Biochemist: How does a nanobody grip a site that mixes exposed backbone, which needs hydrogen-bond partners, with nonpolar side chains and charged lysines? The target is uroporphyrinogen-III synthase from Nostocales, possibly just one domain of it.

Target sequence: MMAHIQKFVDHQKSTQSQLEQSFKHSFPQREPIKHLLIGSPKAVTSTIHYLQVIGYASVGDWSPLLPTTNSGEVMSILSRQIQTP

Starting nanobody: QWQLVESGGGLVQAGGSLRLSCTASGFTVSTYTMGWYRQTAGNEREWVAFIYPDGKTEYADSVKGRFTISRDNAKNTVYLQMNSLKPEDTAVYYCATTDTIDGDYYAYWGQGTPVTVSS

A model of the two together, with the target as the first chain:
């Protein structure tokens, strides 16, 4: 069976279509941001859940837990567009 | 060119045991971190276990003490021994590895092997 390849990209296109016009005082600027949470499985999972509780991002927006080169250490990746002032 | 072939899934009664196998080709399992994940319908894939190149292992809390990941480098194969199975272990199980190419993260997935644990 062939492997299915998944690239973890640093942006999602669906959120970008909601912003259409630059208007210096009333049109927010959208900037890409990539989040890497790195730590123990409990620490990463707890942080992802906390970010959902405070309304920043849903648990499902994060990648599955991925290994790092260090044993006992995992990471999760979230890419999104954010508004800046 | 990279292939991951899972096998060993099936129907088993609660309390039973099952061993999953993942045979890799195109790369050497001992040079990459190998992992098992599982997925139920309508949910995200959940990490289950890792085996690192140095042979250390890590487990999700939900399977710790019941599941064991191991590898046989001569067969280029990774195993998941699942003991004391519960109905909540019912899922499609995927073998996976990751690689970094030019700073980007890639996951390589097998096709999955379904496991059903009946009560």
């Amino acid at each position: 069976m062939m492997a299915h390849i998944q690239k973890f990209v640093d942006h999602q296109k669906s959120t970008q279509s909601q912003l259409e016009q630059s208007f210096k005082h009333s049109f927010p600027q959208r900037e890409p941001i990539k989040h890497l949470l790195i730590g123990s499985p409990k620490a990463v999972t707890s942080t992802i859940h906390y970010l959902q509780v405070i309304g920043y991002a849903s648990v499902g927006d994060w990648s599955p837990l991925l290994p790092t080169t260090n044993s006992g250490e995992v990471m999760s990746i979230l890419s999104r567009q954010i508004q800046t002032p | 060119q990279w292939q991951l072939v899972e096998s060993g899934g099936g129907l088993v009664q609660a309390g039973g045991s099952l061993r999953l196998s993942c045979t890799a080709s195109g790369f050497t399992v001992s040079t990459y971190t190998m992992g098992w994940y599982r997925q139920t319908a309508g949910n995200e894939r959940e990490w289950v276990a890792f085996i690192y190149p140095d042979g250390k292992t890590e487990y999700a809390d939900s399977v710790k003490g019941r599941f064991t990941i191991s590898r046989d480098n001569a067969k280029n194969t990774v195993y998941l021994q699942m003991n004391s199975l519960k109905p909540e272990d019912t899922a499609v199980y995927y073998c996976a590895t990751t690689d970094t190419i030019d700073g980007d993260y890639y996951a390589y997935w097998g096709q999955g092997t379904p496991v059903t644990v009946s009560s």

Structural biologist: Every structure and binding effect here comes from computed models of the complex and their interfaces, with nothing measured. Numbering is sequential along each chain, not an antibody scheme. Initially, the binder's CDR3 and neighbouring Trp109 pair with the backbone of the target strand from His4 to Phe8. CDR2 and framework residues cover the target stretch from Pro64 to Val74.

Biochemist: What does Y106F do in CDR3?

Structural biologist: It gives a poorer predicted binder. The binder's Tyr106 lies against target Lys7, whereas the phenylalanine variant cannot be placed reliably. Only the hydroxyl is removed, which suggests that it matters, though the contacts don't show why.

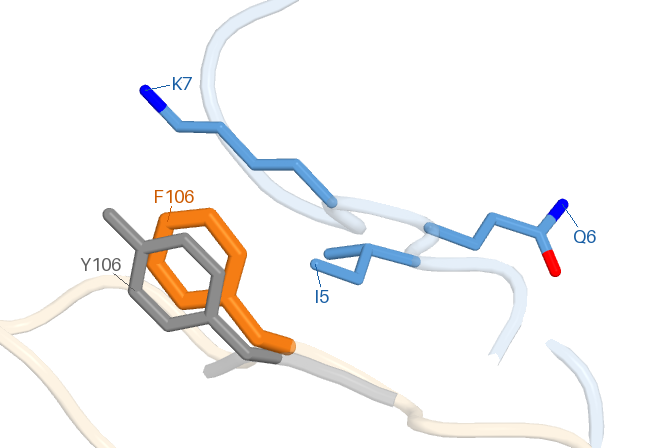
Y106F beside target Ile5, Gln6 and Lys7, with the old side chain gray, the new one orange and target residues blue. Throughout, dashed lines are the polar contacts of just the one model drawn; the discussion ignores those that don't recur across predictions.

Biochemist: And F50I/Y52H in CDR2?

Structural biologist: That variant ranks worse than the start. The binder's Phe50 covers target Leu66, Pro67 and Val74, while its Tyr52 touches target Asn70 and Ser71 and hydrogen-bonds to the Glu73 backbone. Smaller side chains may fit this surface less well, but the new arrangement is uncertain and the two effects can't be separated.

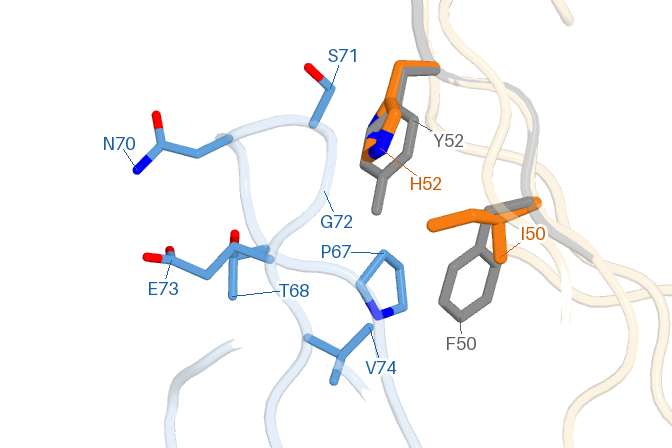
F50I/Y52H laid onto the earlier design's pose, with target Pro67, Thr68 and Asn70 through Val74.

Biochemist: What about Y106R/Y108V?

Structural biologist: Predicted binding is reduced. The binder gives up the rings that meet target Lys7 and, at position 108, target Ala3 and Ile5, and no dependable pose emerges. Arginine might repel the lysine, or valine might be too short.

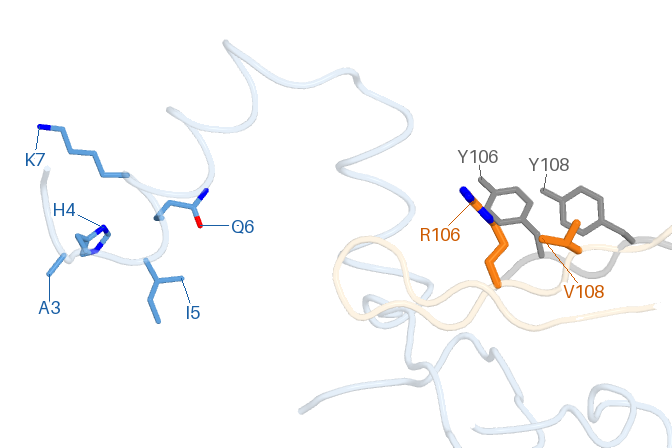
Y106R/Y108V alongside target Ala3 through Lys7.

Biochemist: How does Y105L fare?

Structural biologist: It is predicted to destabilize the complex. The binder's Tyr105 makes a backbone hydrogen bond with target Phe8 and rests on Met75 and Ile77. Leucine would seem compatible with those nonpolar partners, but its placement is unresolved, leaving the loss unexplained.

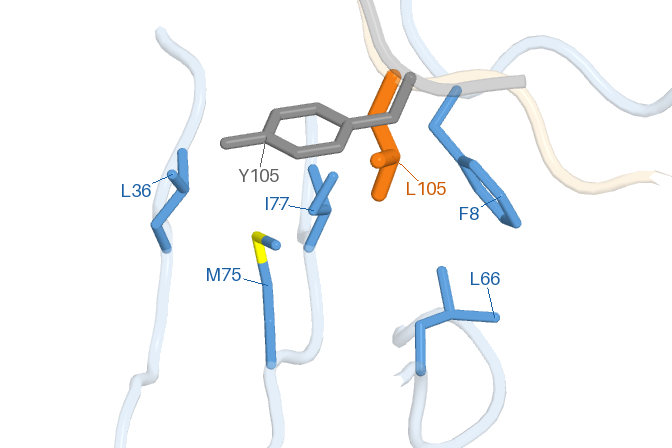
Y105L with target Phe8, Leu36, Leu66, Met75 and Ile77.

Biochemist: What happens with E58L in CDR2?

Structural biologist: It is a far better predicted binder and becomes the running best. The binder's Glu58 touches only target Gly72, while Leu58 also reaches Pro41. Neither partner offers a countercharge, so a hydrocarbon probably suits this spot better than a carboxylate, which is costly to take out of water. Elsewhere, binder Tyr52 gains contact with target Gly72, and binder Asp54 hydrogen-bonds to target Ser71. The improvement comes despite losing the salt bridge from binder Asp61 to target Lys42.

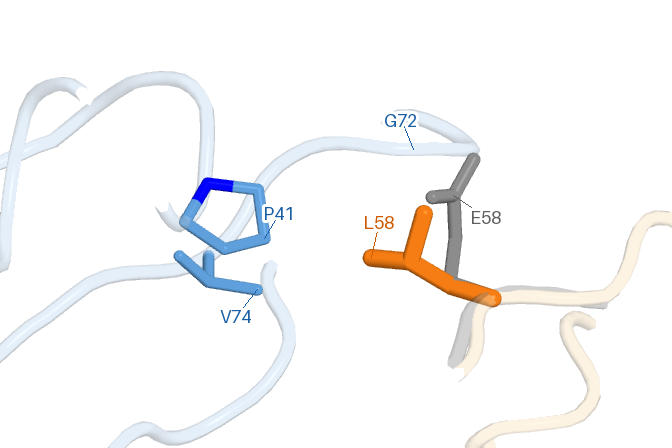
E58L with target Pro41, Gly72 and Val74.

Biochemist: With Leu58 carried forward, what does D54Q do?

Structural biologist: Predicted binding is essentially unchanged, so the binder keeps Asp54. Either side chain at this CDR2 position hydrogen-bonds to target Ser71, suggesting that the serine's partner need not be charged.

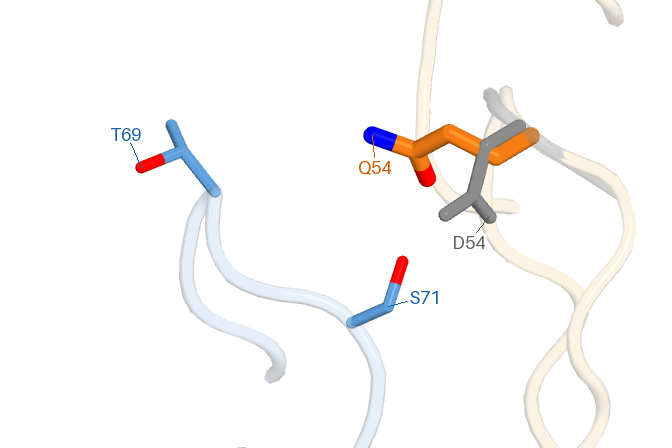
D54Q near target Thr69 and Ser71.

Biochemist: And F50I by itself?

Structural biologist: It ranks far worse than the running best. The binder's Ile50 retains target Pro67 but loses Leu66 and Val74. A broad, flat ring apparently spans this nonpolar patch in a way that a branched chain cannot. New contacts elsewhere, including a hydrogen bond from binder Thr33 to the target's Thr68 backbone, don't compensate.

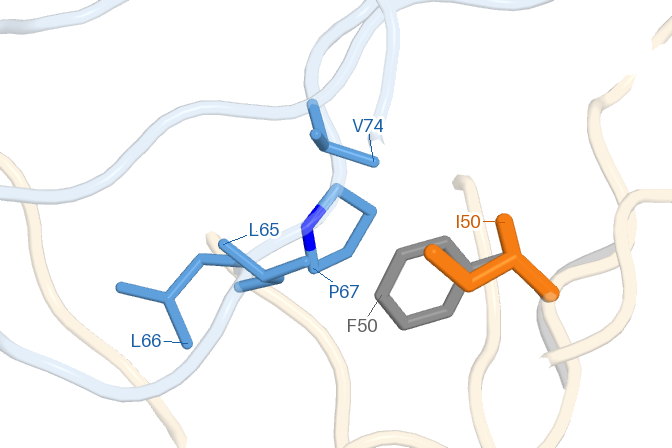
F50I with target Leu65, Leu66, Pro67 and Val74.

Biochemist: What comes of T98S in CDR3?

Structural biologist: The variant ranks about the same and is not retained. The binder's Thr98 only grazes target Leu66 and Pro67, and serine just brushes Pro67. The missing methyl probably contributes little in this setting.

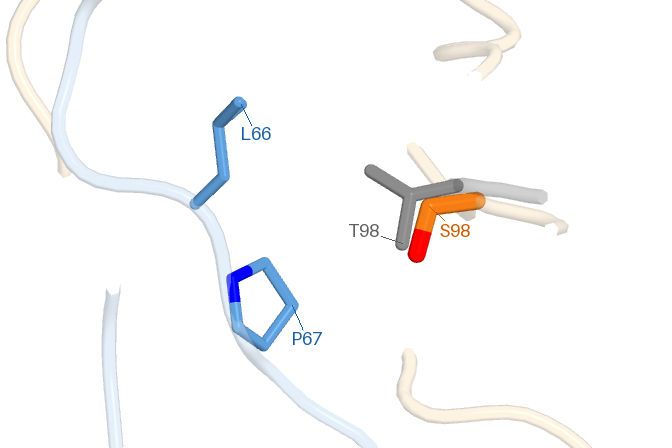
T98S beside target Leu66 and Pro67.

Biochemist: How about Y106S?

Structural biologist: Predicted binding is reduced. Unlike tyrosine against target Lys7, the binder's Ser106 finds no lasting contact. The pose shifts, and the binder's N-terminus loses contacts with target Met1, Met2 and Ala3, including a backbone hydrogen bond. The tyrosine may help align the chains, though the phenylalanine variant suggests that a ring alone is insufficient.

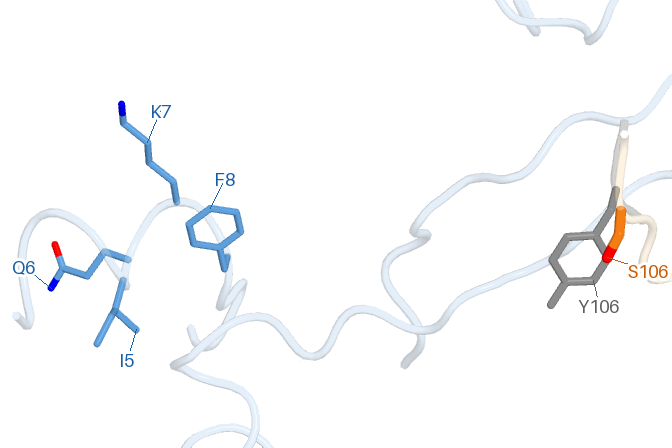
Y106S alongside target Ile5 through Phe8.

Biochemist: What is the effect of Y52Q/A107Q?

Structural biologist: The pair is predicted to destabilize the complex greatly. In the running best, binder Tyr52 lies along the target loop from Pro67 to Glu73, while binder Ala107 pairs with the target's Gln6 backbone and touches Phe8. The variant has no trustworthy pose. Lost ring packing and crowding beside the strand are both plausible causes.

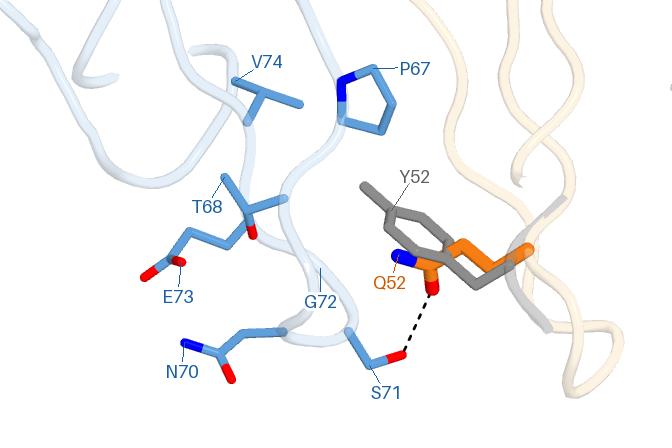
Y52Q with target Pro67, Thr68 and Asn70 through Val74.

Biochemist: And Y52F/Y106E?

Structural biologist: This is a far poorer predicted binder. The binder's Phe52 retains much of the loop packing but loses target Asn70 and the hydrogen bond to the Glu73 backbone. Its Glu106 touches target Lys7 without forming a salt bridge, and contacts between the two N-termini disappear again. Either substitution, or both, could be responsible.

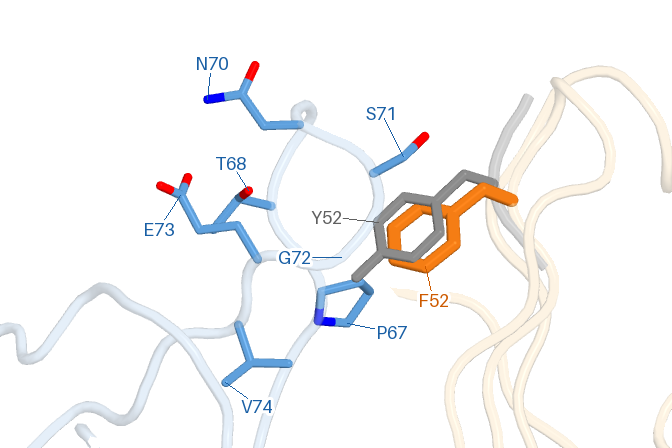
Y52F with target Pro67, Thr68 and Asn70 through Val74.

Biochemist: What does T33A do in CDR1?

Structural biologist: Predicted binding is improved, and Ala33 joins Leu58 in the running best. Both threonine and alanine touch target Pro67. With alanine, binder Lys56 also meets target Gly72, and binder Thr98 settles against target Leu66. A smaller side chain without a hydroxyl may let the proline and its neighbours sit more snugly.

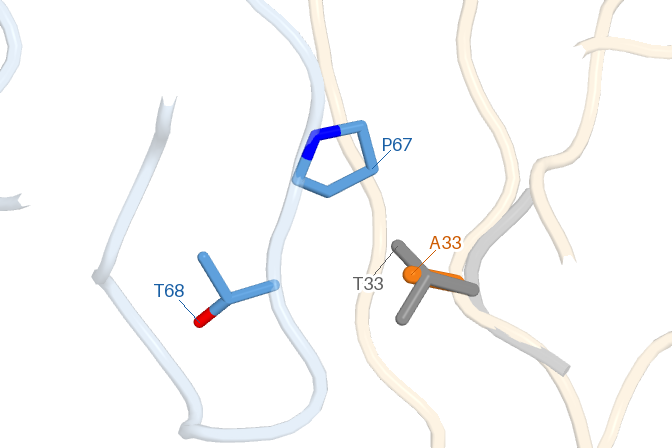
T33A beside target Pro67 and Thr68.

Biochemist: And nearby T31S?

Structural biologist: It ranks about level, so the binder's Thr31 stays. Neither side chain at this CDR1 position consistently reaches the target, which fits the lack of effect.

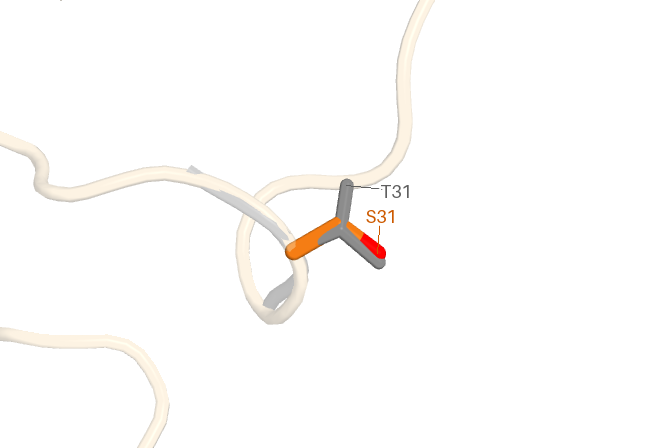
T31S, with no target residue close enough to be drawn.

Biochemist: How does Y105A compare with the running best?

Structural biologist: Predicted binding is about unchanged, and tyrosine is kept. The binder's Ala105 preserves the backbone hydrogen bond with target Phe8 but gives up packing against Leu36, Met75 and Ile77. A new hydrogen bond from the binder's Gly103 backbone to target Lys34 may offset that. The ring seems dispensable here, so leucine's earlier result may reflect its branched shape or the different sequence background.

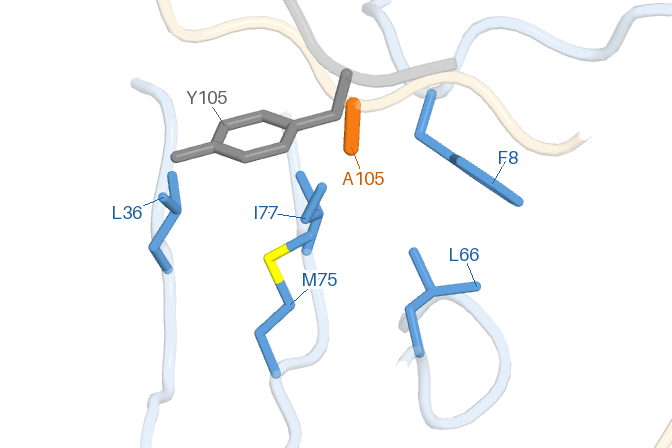
Y105A with target Phe8, Leu36, Leu66, Met75 and Ile77.

Biochemist: What about T98V/D99R in CDR3?

Structural biologist: It ranks better, and both substitutions enter the running best. The binder's Val98 contacts target Leu66 as threonine does, but replaces a hydroxyl with a methyl, plausibly a better match for leucine. Binder position 99 has no persistent target contact before or after, although reversing its charge could affect loop shape or longer-range electrostatics. Neither substitution can take the credit alone.

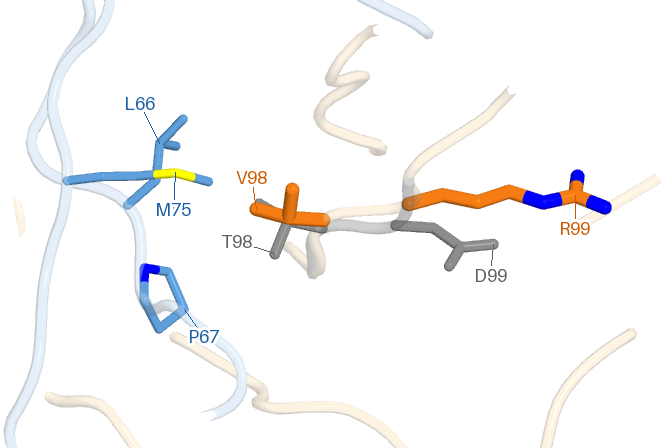
T98V/D99R with target Leu66, Pro67 and Met75.

Biochemist: What happens with A107P?

Structural biologist: The ranking hardly moves, and the binder keeps Ala107. Proline has no backbone NH, and the hydrogen bond with target Gln6 disappears along with the Phe8 contact. Its ring meets target Leu66 instead, perhaps balancing those losses.

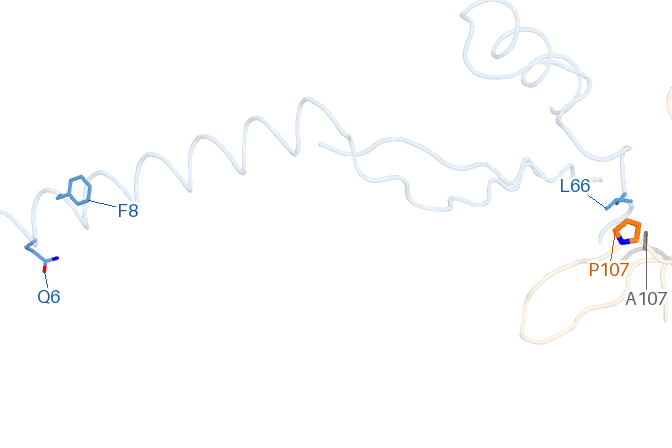
A107P with target Gln6, Phe8 and Leu66.

Biochemist: Which design is best overall?

Structural biologist: The one carrying T33A/E58L/T98V/D99R. It is a far better predicted binder than the start, with a confidently modelled interface.

Final sequence: QWQLVESGGGLVQAGGSLRLSCTASGFTVSTYAMGWYRQTAGNEREWVAFIYPDGKTLYADSVKGRFTISRDNAKNTVYLQMNSLKPEDTAVYYCATVRTIDGDYYAYWGQGTPVTVSS

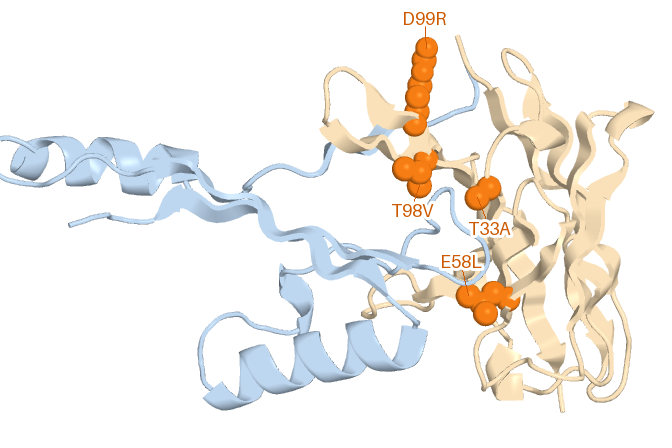
The whole final complex, with the target pale blue, the binder pale orange and side chains that differ from the start as orange spheres.

Biochemist: So what does this target want from a binder?

Structural biologist: The predictions favor nonpolar side chains sized to the surface around target Pro41, Leu66, Pro67 and Val74. On the binder, that means leucine at 58, a phenylalanine ring at 50 and a small alanine at 33, with Val98 supported only together with Arg99. Framework Tyr37 and Trp47 extend the modelled interface, while Ala107 and Trp109 pair with the target strand.

They also favor keeping binder Tyr106 against target Lys7 and probably binder Tyr52 against the loop, though the latter changes only alongside other substitutions. Binder positions 31, 54, 105 and 107 tolerate serine, glutamine, alanine and proline, respectively, without a predicted gain. The choices to avoid in the binder are glutamate at 58, isoleucine at 50, leucine at 105, and trimming Tyr106, even by its hydroxyl alone.